# A Minibinder on the Strand Edges of a Fumarylacetoacetate Hydrolase Family Protein

A lysine on a target helix, beside a run of nonpolar residues, gives this site its most distinctive feature: a positive charge at the margin of a greasy, strand-rich surface. The target is a fumarylacetoacetate hydrolase family protein from Candidatus Bathyarchaeota archaeon. Every structure here was modelled, and whether a change strengthened, weakened or preserved binding was also judged by computation, not measured.

Target sequence: MKLVRYLDGGWESYGVLSSDEINVVCLPSLAKAMHRWLPSKIETFVTSGERAIKTAEKLLEEAPEHAFRKNSVPVNKIRLLAPIACPPKIICLGLNYRDHAAEQNAQIPDEPIIFLKPHTTIIGPDENIVKPKFVKKLDYEAELAIVIGRKGKNIPVSEAKKHIFGYTILNDVSARDIQFKDKQWTRGKSFDTFAPNRTVHSNGKPDAGRAQPPNKNMGGRGTPPKFHNKKHGF

Starting binder sequence: METEEEKKEIKEAARHIKKVLRDYKRLMKKGGNIPAIEPAEDPVDENEEVEDEIIEIARQGLKFMQNHEVEPNVLIAMNVTDLLS

Modelled complex:
Amino acid sequence: MKLVRYLDGGWESYGVLSSDEINVVCLPSLAKAMHRWLPSKIETFVTSGERAIKTAEKLLEEAPEHAFRKNSVPVNKIRLLAPIACPPKIICLGLNYRDHAAEQNAQIPDEPIIFLKPHTTIIGPDENIVKPKFVKKLDYEAELAIVIGRKGKNIPVSEAKKHIFGYTILNDVSARDIQFKDKQWTRGKSFDTFAPNRTVHSNGKPDAGRAQPPNKNMGGRGTPPKFHNKKHGF
Amino acid sequence: METEEEKKEIKEAARHIKKVLRDYKRLMKKGGNIPAIEPAEDPVDENEEVEDEIIEIARQGLKFMQNHEVEPNVLIAMNVTDLLS
């Protein structure tokens, strides 16, 4: 599922993007319409894990057309926010991992360089990166991030997927001149707006056709529309 | 030395990451505050060197969790700039 957090007329919610990314279905309100429950905040949905994902999948498959459409909104009528407003940590693994070191006949380091970005760097896709006037060399790095759903400590690789909710994309905005001057990365990577973040790709099936509603004639009944049942029971 | 279970988990994560990177390339074409890079062909699909890099990114992320404490909504970010340029 492609998950977004958004403002709709000053009201915050979250939902699933359609495959064409033109519409969002609000998950908490669709759940309520279907006499089920999903948390009001995306951060709580993330911690609720596989049960929340399965509930969302069932809602997207089973909701009657009227309930689905009443709880959907065009993306151009809302403001997209960063999916996770205040991640407890943004842990970044540095460059120069295996392939770059090998090309230069350098030894591969035992572990990647690790740095943190504070949560105050987070902005959504509809917000601007602001360069401080004293910064001369603004730069970026594309980052793929694991989103942790379940807490853990010293998690073996064989157990890792139980703790992974999904993946997201962020921009590691950097003031290179500040990094060089400081000989440390913390300040140059910590300015407000220096981590644009969007859309979480959760575990679980996206949409089953609800992201693009079927053109089937429903006969004008209150009966729930039938969906293609491609993955129910995975 | 990695076990067969570890290799399987790393490959599964790599497959998911590959799908996410394809979608990310679409979003980059639409613009925004995450820089757009003109994709040549979709290199994520076309070449074993790119596949090996995605596997290494997955390995890096999953192995990192072995030596750390994580809580819900933590982000663990891995550089993919070279895969997208």
């Amino acid at each position: 599922m492609k998950l977004v957090r958004y403002l709709d007329g000053g009201w915050e919610s979250y939902g699933v993007l359609s495959s064409d990314e033109i519409n969002v279905v609000c998950l908490p309100s669709l759940a309520k319409a279907m006499h089920r429950w999903l948390p009001s905040k995306i951060e709580t949905f993330v911690t609720s894990g596989e049960r929340a994902i399965k509930t969302a999948e069932k809602l997207l498959e089973e909701a009657p057309e009227h309930a689905f459409r009443k709880n959907s909104v065009p993306v151009n009528k809302i403001r997209l926010l960063a999916p996770i407003a205040c991640p407890p940590k943004i842990i970044c693994l540095g460059l120069n991992y295996r392939d770059h070191a090998a090309e230069q006949n350098a030894q591969i380091p035992d572990e990647p360089i690790i740095f943190l970005k504070p949560h105050t760097t987070i902005i959504g896709p509809d917000e601007n990166i602001v360069k401080p006037k004293f910064v001369k060399k603004l730069d970026y790095e594309a980052e793929l991030a694991i989103v942790i759903g379940r807490k853990g400590k010293n998690i073996p690789v064989s157990e890792a997927k139980k703790h992974i909710f999904g993946y997201t994309i962020l921009n590691d905005v950097s003031a290179r001149d500040i990094q060089f001057k400081d000989k440390q990365w913390t300040r140059g990577k910590s300015f407000d707006t220096f981590a644009p973040n969007r859309t979480v790709h959760s575990n679980g099936k996206p949409d089953a056709g609800r992201a693009q509603p079927p053109n089937k004639n429903m006969g004008g009944r209150g009966t729930p529309p039938k969906f293609h049942n491609k993955k129910h029971g995975f | 030395m990695e076990t067969e279970e570890e290799k399987k988990e790393i490959k599964e994560a790599a497959r998911h990451i590959k799908k996410v990177l394809r979608d990310y390339k679409r979003l980059m074409k639409k613009g925004g505050n995450i820089p757009a890079i003109e994709p040549a062909e979709d290199p994520v699909d076309e070449n074993e060197e790119v596949e090996d890099e995605i596997i290494e990114i997955a390995r890096q992320g999953l192995k990192f969790m072995q030596n750390h404490e994580v809580e819900p909504n933590v982000l663990i970010a891995m550089n993919v700039t070279d895969l997208l340029s």

The lysine is target K161. In the starting model, binder E9 and E12, on the first helix, formed salt bridges with it. Binder residues 73 to 80 formed a strand that paired, backbone to backbone, with target strands around K89 to L93 and A142 to I148. Nonpolar binder side chains, among them F64, L75 and I76, covered target I91, L93 and V147. Each candidate below was compared with the best design so far.

## N33→R, P72→T and M78→I

Predicted effect on affinity of N33→R, P72→T and M78→I together: none expected, so the best design so far stayed as it was. Binder N33, in a loop, had bonded to the backbone of target G124 and E127. R33 instead formed a salt bridge with target D126. T72 kept its packing on target T47, G149 and K151, while I78 kept its strand pairing with target L144 but lost side-chain packing there and on I146. The new charge pair may have offset the contacts given up.

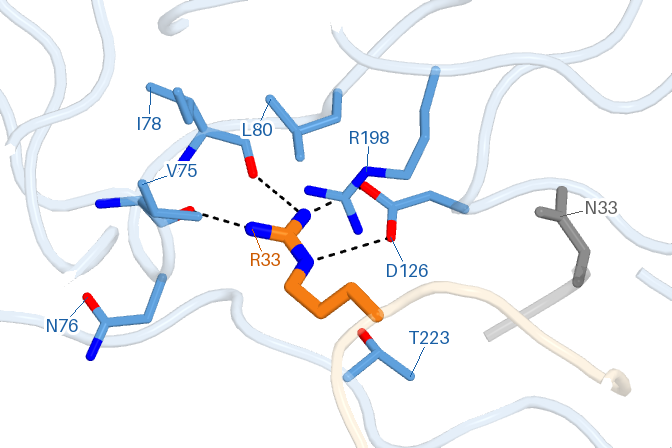
Close-up of N33→R (old side chain gray, new one orange, target residues blue), with target D126, L80 and R198 among those drawn. Dashes in these pictures mark polar contacts in a single prediction; the text goes by what most predictions agree on, which may be fewer bonds.

## Y24→R and E69→R

With Y24→R and E69→R, predicted binding deteriorated against the best design so far, and neither substitution was kept. Binder Y24, on the first helix, had packed on target A142 and I169; R24 kept only I169. Binder E69, in a loop, had paired its negative charge with target K153, and R69 placed a positive charge there instead. Loss of that attraction is a plausible cause, but the two substitutions were not separated.

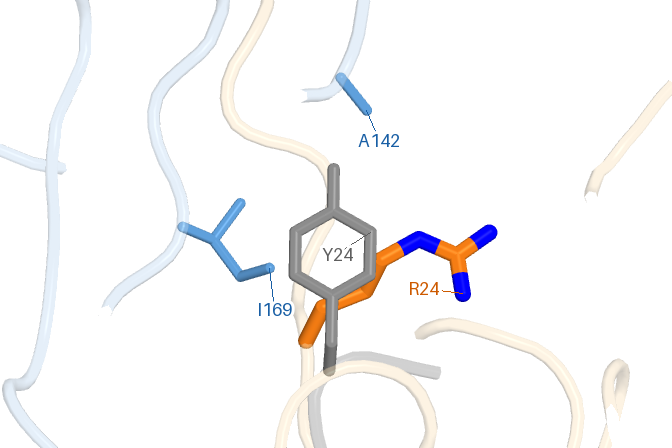
Close-up of Y24→R, with target A142 and I169 drawn.

## A13→G and A77→H

Status of A13→G with A77→H: predicted affinity diminished greatly, and the best design so far was left unchanged. Binder A13, on the first helix, had only grazed target Y167, and G13 made no steady contact. On the central strand, H77 kept the backbone pairing with target I91 and L93, and added packing on L170 and D172 and a hydrogen bond with E143. These local gains do not explain the large loss.

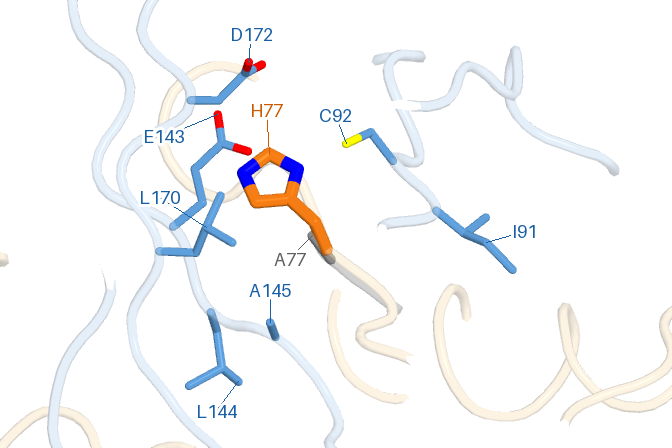
Close-up of A77→H, with target C92, E143, L170 and D172 among the residues drawn.

## M28→R and N73→L

Introduced into the best design so far, M28→R and N73→L together produced a predicted gain in binding, and both were carried forward. Binder position 28, on the first helix, had no steady target contact before or after. At the start of the central strand, N73 had bonded to the backbone of target E43. L73 gave that up but packed on E43, V46, T47 and I84, keeping its backbone pairing with I148. A nonpolar side chain plausibly suits V46 and I84 better, though the pair was tested only together.

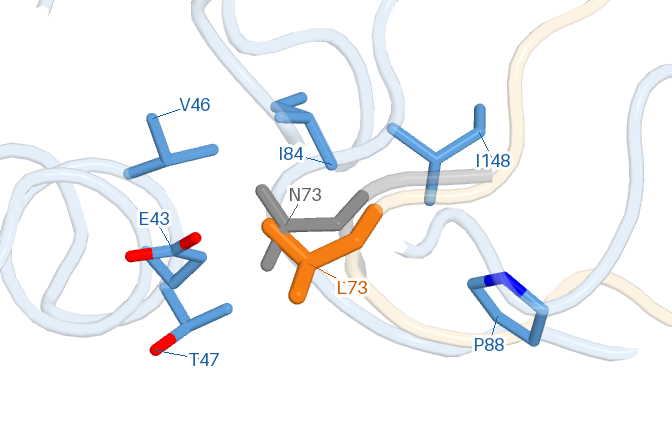
Close-up of N73→L, with target E43, V46, T47, I84, P88 and I148 drawn.

## N33→D and N67→D

The pair N33→D and N67→D was likely a wash by prediction, and the best design so far was retained. In that design, binder N33 no longer touched the target steadily. D33 formed a salt bridge with target R198, as opposite charges would allow. D67, at the end of the second helix, stayed only marginally close to target N154, as N67 had been. Meanwhile binder Y24 lost its contacts with target G233 and F234, which may have cancelled the benefit of the new charge pair.

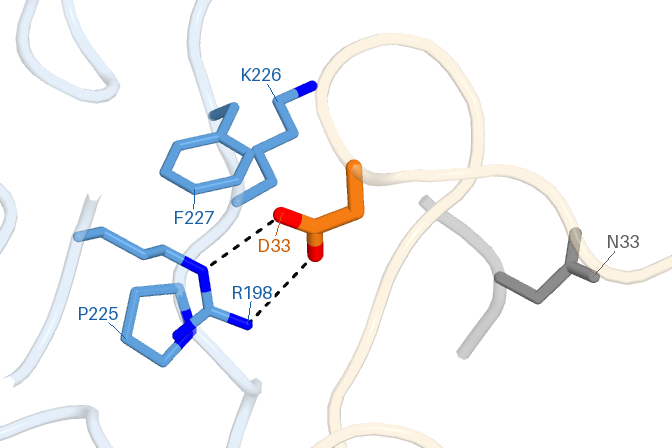
Close-up of N33→D, with target R198, P225, K226 and F227 drawn.

## E38→Y, P39→L and E41→Q

Together, E38→Y, P39→L and E41→Q probably improved binding, according to the prediction, and all three were carried forward. The replaced residues had made no steady target contact. Afterwards, Y38 packed on target K2 and paired its backbone with Y167; L39 paired with M1 and packed on M1, I53 and F165; Q41 packed on I53. Nonpolar L39 plausibly suits its nonpolar neighbours, but the gain belongs to the group.

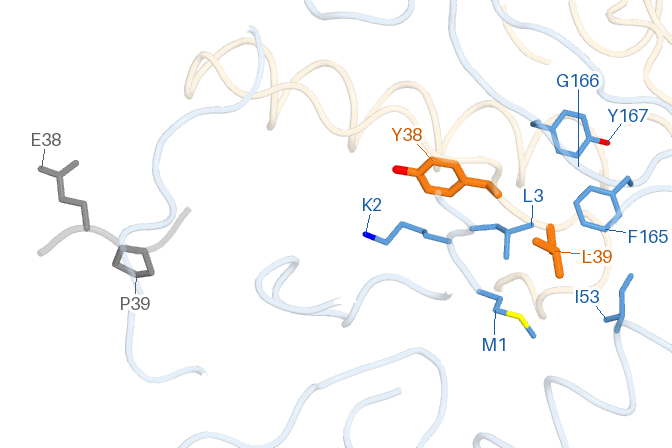
Close-up of P39→L and E38→Y, with target M1, K2, I53, F165 and Y167 among the residues drawn.

## E12→R and Q41→F

Predicted effect on affinity of E12→R with Q41→F: strongly detrimental, and neither was adopted. Binder E12 had held a salt bridge with target K161, whereas R12 sat near that lysine with the same charge. F41 left target I53 and packed on A142 and I169 instead. Repulsion at K161 is a likely contributor, even though binder E9 gained a salt bridge there; the share due to F41 is unknown.

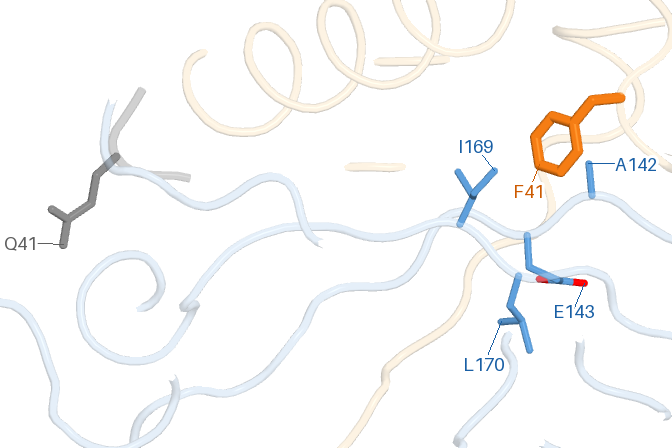
Close-up of Q41→F, with target A142, E143, I169 and L170 drawn.

## Q41→N and M65→L

With Q41→N and M65→L, predicted binding held steady against the best design so far, which was not replaced. N41 still packed on target I53 and added a hydrogen bond with E57. On the second helix, M65 had packed on target I148, I155, A160 and I164. L65 kept the backbone pairing and packing at I155 but lost the other three. The extra polar contact at position 41 may have compensated.

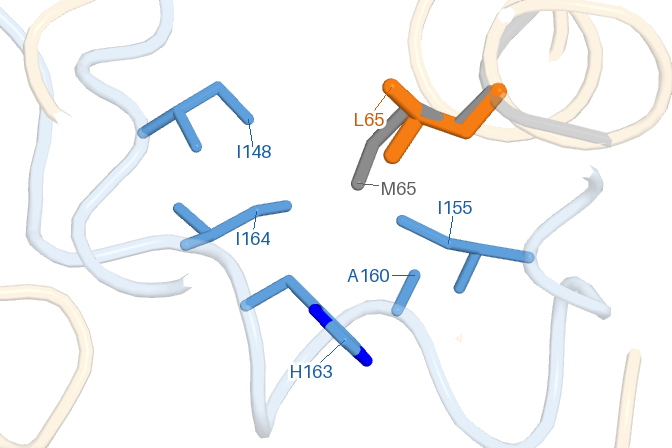
Close-up of M65→L, with target I148, I155, A160, H163 and I164 drawn.

## A40→V and E53→D

Status of A40→V with E53→D: predicted affinity retained, with no change to the best design so far. Binder A40, in a loop, had packed on target I164 and paired its backbone with F165. V40 did both and also packed on K161 and F165. Position 53, on the second helix, had no steady target contact with either residue. The slightly larger nonpolar side chain was evidently accommodated in the model, without a predicted gain.

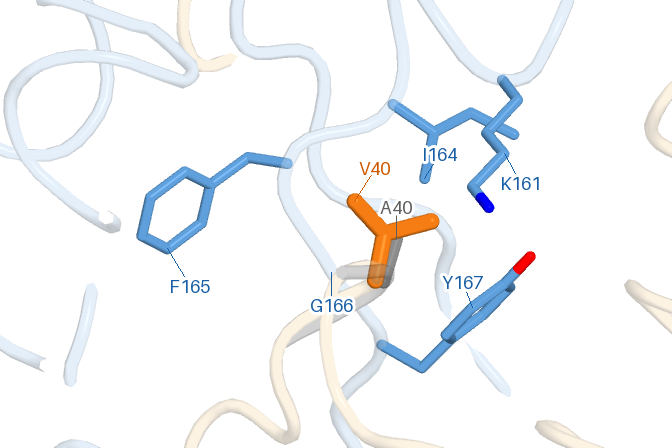
Close-up of A40→V, with target K161, I164, F165, G166 and Y167 drawn.

## E6→A and H68→D

Introduced into the best design so far, E6→A and H68→D together produced a large predicted loss in binding, and both were dropped. Binder E6, on the first helix, had packed on target V157; A6 reached nothing steadily. Binder H68, in a loop, had packed on target I91 and paired its backbone with N154, and D68 lost both contacts. The whole binder also shifted. A charged aspartate is a poor match for nonpolar I91, but the separate effects cannot be told apart.

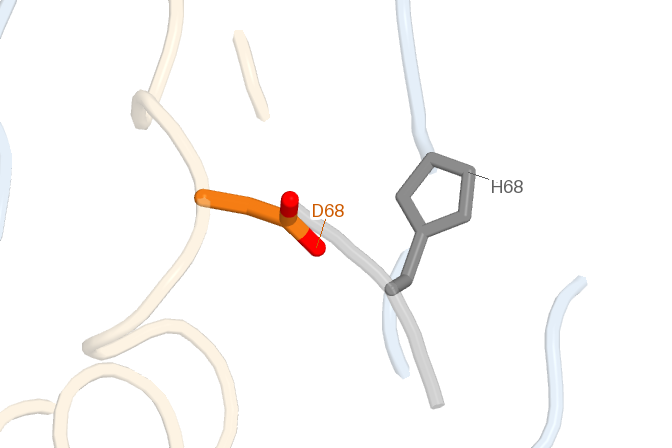
Close-up of H68→D, with no target residue near enough to be drawn.

## N33→E and Q66→F

N33→E with Q66→F was likely a wash by prediction, and the best design so far remained in place. There, binder N33 bonded to the backbone of target N197 and packed on R198 and A211; E33 turned to T199, bonding to its side chain and backbone. On the second helix, Q66 had packed on target P156 and V157. F66 packed on N154 and I155 instead, with its backbone paired to I155. One set of contacts seems to have replaced another at similar value.

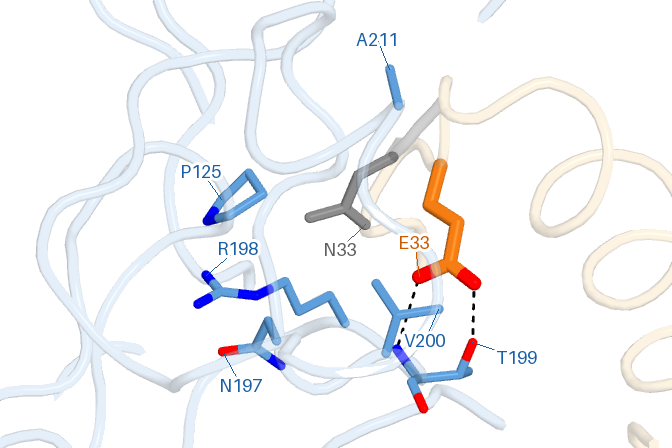
Close-up of N33→E, with target N197, R198, T199 and A211 among the residues drawn.

## E9→A, I17→H and Q60→Y

Together, E9→A, I17→H and Q60→Y probably impaired binding severely, by prediction, and none was kept. On the first helix, binder E9 had packed on target V157 and S158, and I17 on L144 and Y167; A9 and H17 made no steady contact. On the second helix, Y60 kept target P112 but lost L93. The binder settled in a different pose. Polar H17 may suit the nonpolar patch poorly, but the three effects were not separated.

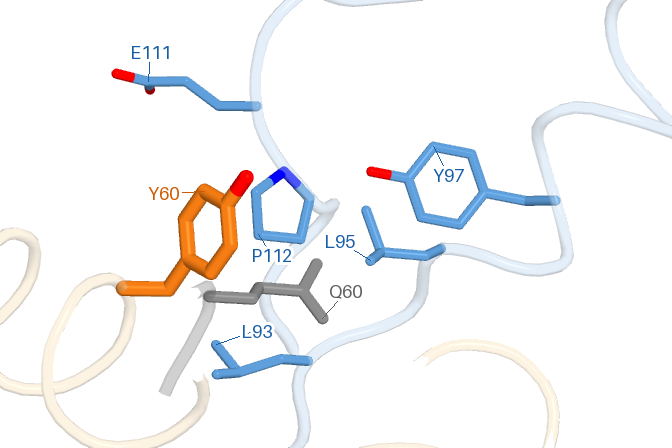
Close-up of Q60→Y, with target L93, L95, Y97, E111 and P112 drawn.

## N33→F, Y38→Q and H68→N

Predicted effect on affinity of N33→F, Y38→Q and H68→N: none expected, so the best design so far stood. F33 packed on target N197, R198 and T199 and paired its backbone with A211. Q38 kept both the packing on target K2 and the backbone pairing with Y167. N68 lost the packing on target I91 but kept its backbone pairing with N154. Preserved backbone pairing may explain why these changes were tolerated together.

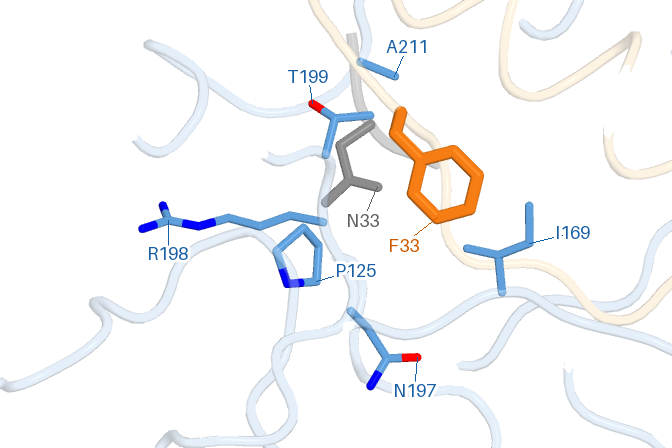
Close-up of N33→F, with target N197, R198, T199 and A211 among the residues drawn.

## Q41→M and L73→K

With Q41→M and L73→K, predicted binding deteriorated sharply against the best design so far, and both were rejected. M41 lost its hold on target I53. K73 kept the strand pairing with target I148 and packing on E43 and I84, but lost V46 and T47. The binder shifted, and binder D23 lost its salt bridge with target K2. A charged lysine plausibly fits the nonpolar part of this pocket less well than leucine, though M41 may have contributed.

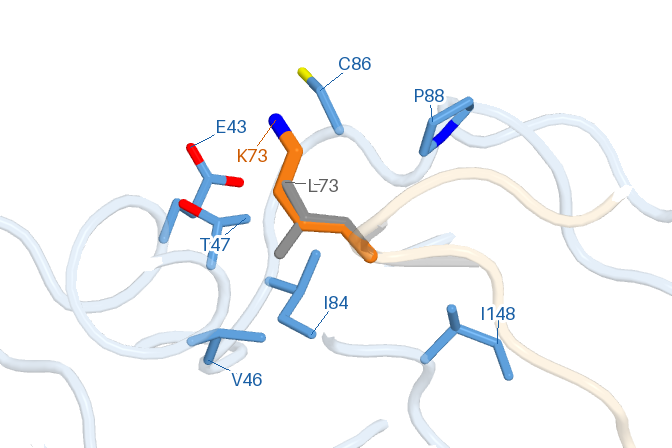
Close-up of L73→K, with target E43, V46, T47, I84 and I148 among the residues drawn.

## E12→Q, Y24→R and Q66→A

Status of E12→Q, Y24→R and Q66→A: predicted affinity diminished greatly, and the best design so far was kept. Q12 still packed on target K161 but, being uncharged, lost the salt bridge. Y24 had packed on target I169 and T199; R24 made no steady contact. A66 gave up the packing on target P156 and V157, though its backbone paired with I155. Loss of charge attraction at K161 is one plausible factor among three.

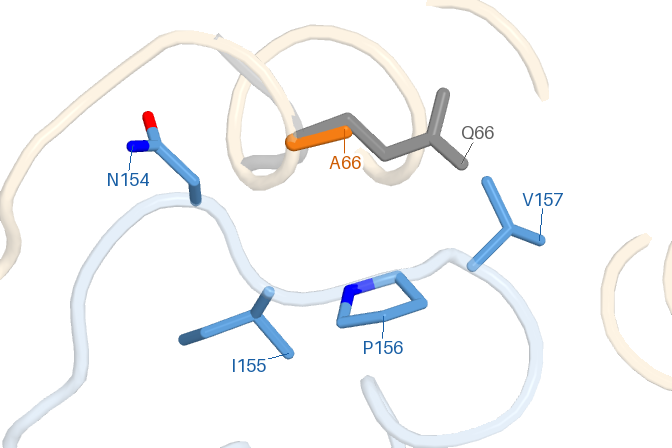
Close-up of Q66→A, with target N154, I155, P156 and V157 drawn.

## I37→L and Q66→N

Introduced into the best design so far, I37→L and Q66→N produced a large predicted loss in binding, and neither was adopted. Binder I37 had paired its backbone with target L3 and packed on P83, I84, V147, F165 and G166; L37 lost all of this as the binder shifted. N66 paired with target I155 but lost P156 and V157. Since leucine is also nonpolar, the contacts show what was lost without explaining why.

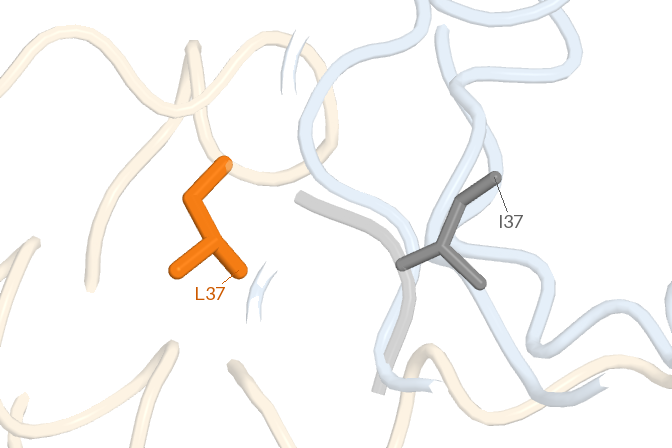
Close-up of I37→L, with no target residue near enough to be drawn.

## The final design

The overall best was the design carrying M28→R, N73→L, E38→Y, P39→L and E41→Q. It was predicted to bind far better than the starting design.

Final binder sequence: METEEEKKEIKEAARHIKKVLRDYKRLRKKGGNIPAIYLAQDPVDENEEVEDEIIEIARQGLKFMQNHEVEPLVLIAMNVTDLLS

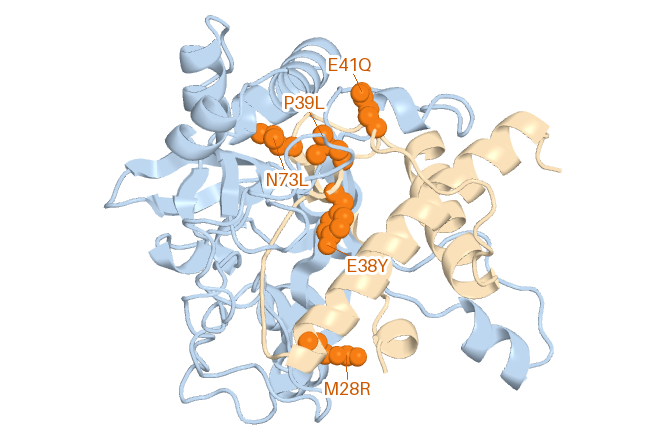
The whole final complex, with the target pale blue, the binder pale orange and the side chains that differ from the start shown as orange spheres.

## What this target wants from a binder

The predictions favor a binder that pairs with the target's strands along two stretches. Binder residues 73 to 80 carry one, and residues 37 to 40 the other. Nonpolar side chains suit much of both: L73 over target V46 and I84, L75 over I90 and V147, I37 over I84 and F165, and L39 over I53 and F165. Lysine at 73 is best avoided, with the caution that it was tried alongside another change. At 37, even leucine appeared in a losing pair.

Near target K161, the predictions favor a negative charge at binder position 12; arginine and glutamine there both appeared in losing groups. Position 24 seems better served by tyrosine than arginine, again without an isolated test. Position 41 tolerated glutamine or asparagine, while phenylalanine and methionine came in losing pairs. At 68, asparagine was tolerated, but aspartate accompanied a large loss.

Some positions look permissive. Position 33 accepted charged, polar and aromatic residues without a predicted change, position 38 accepted tyrosine or glutamine, position 40 alanine or valine, and position 65 methionine or leucine. Position 66 is less clear: phenylalanine was tolerated, but alanine and asparagine arrived in losing groups. New contacts alone are also a weak guide, since histidine at 77 gained several in a candidate predicted to bind far worse.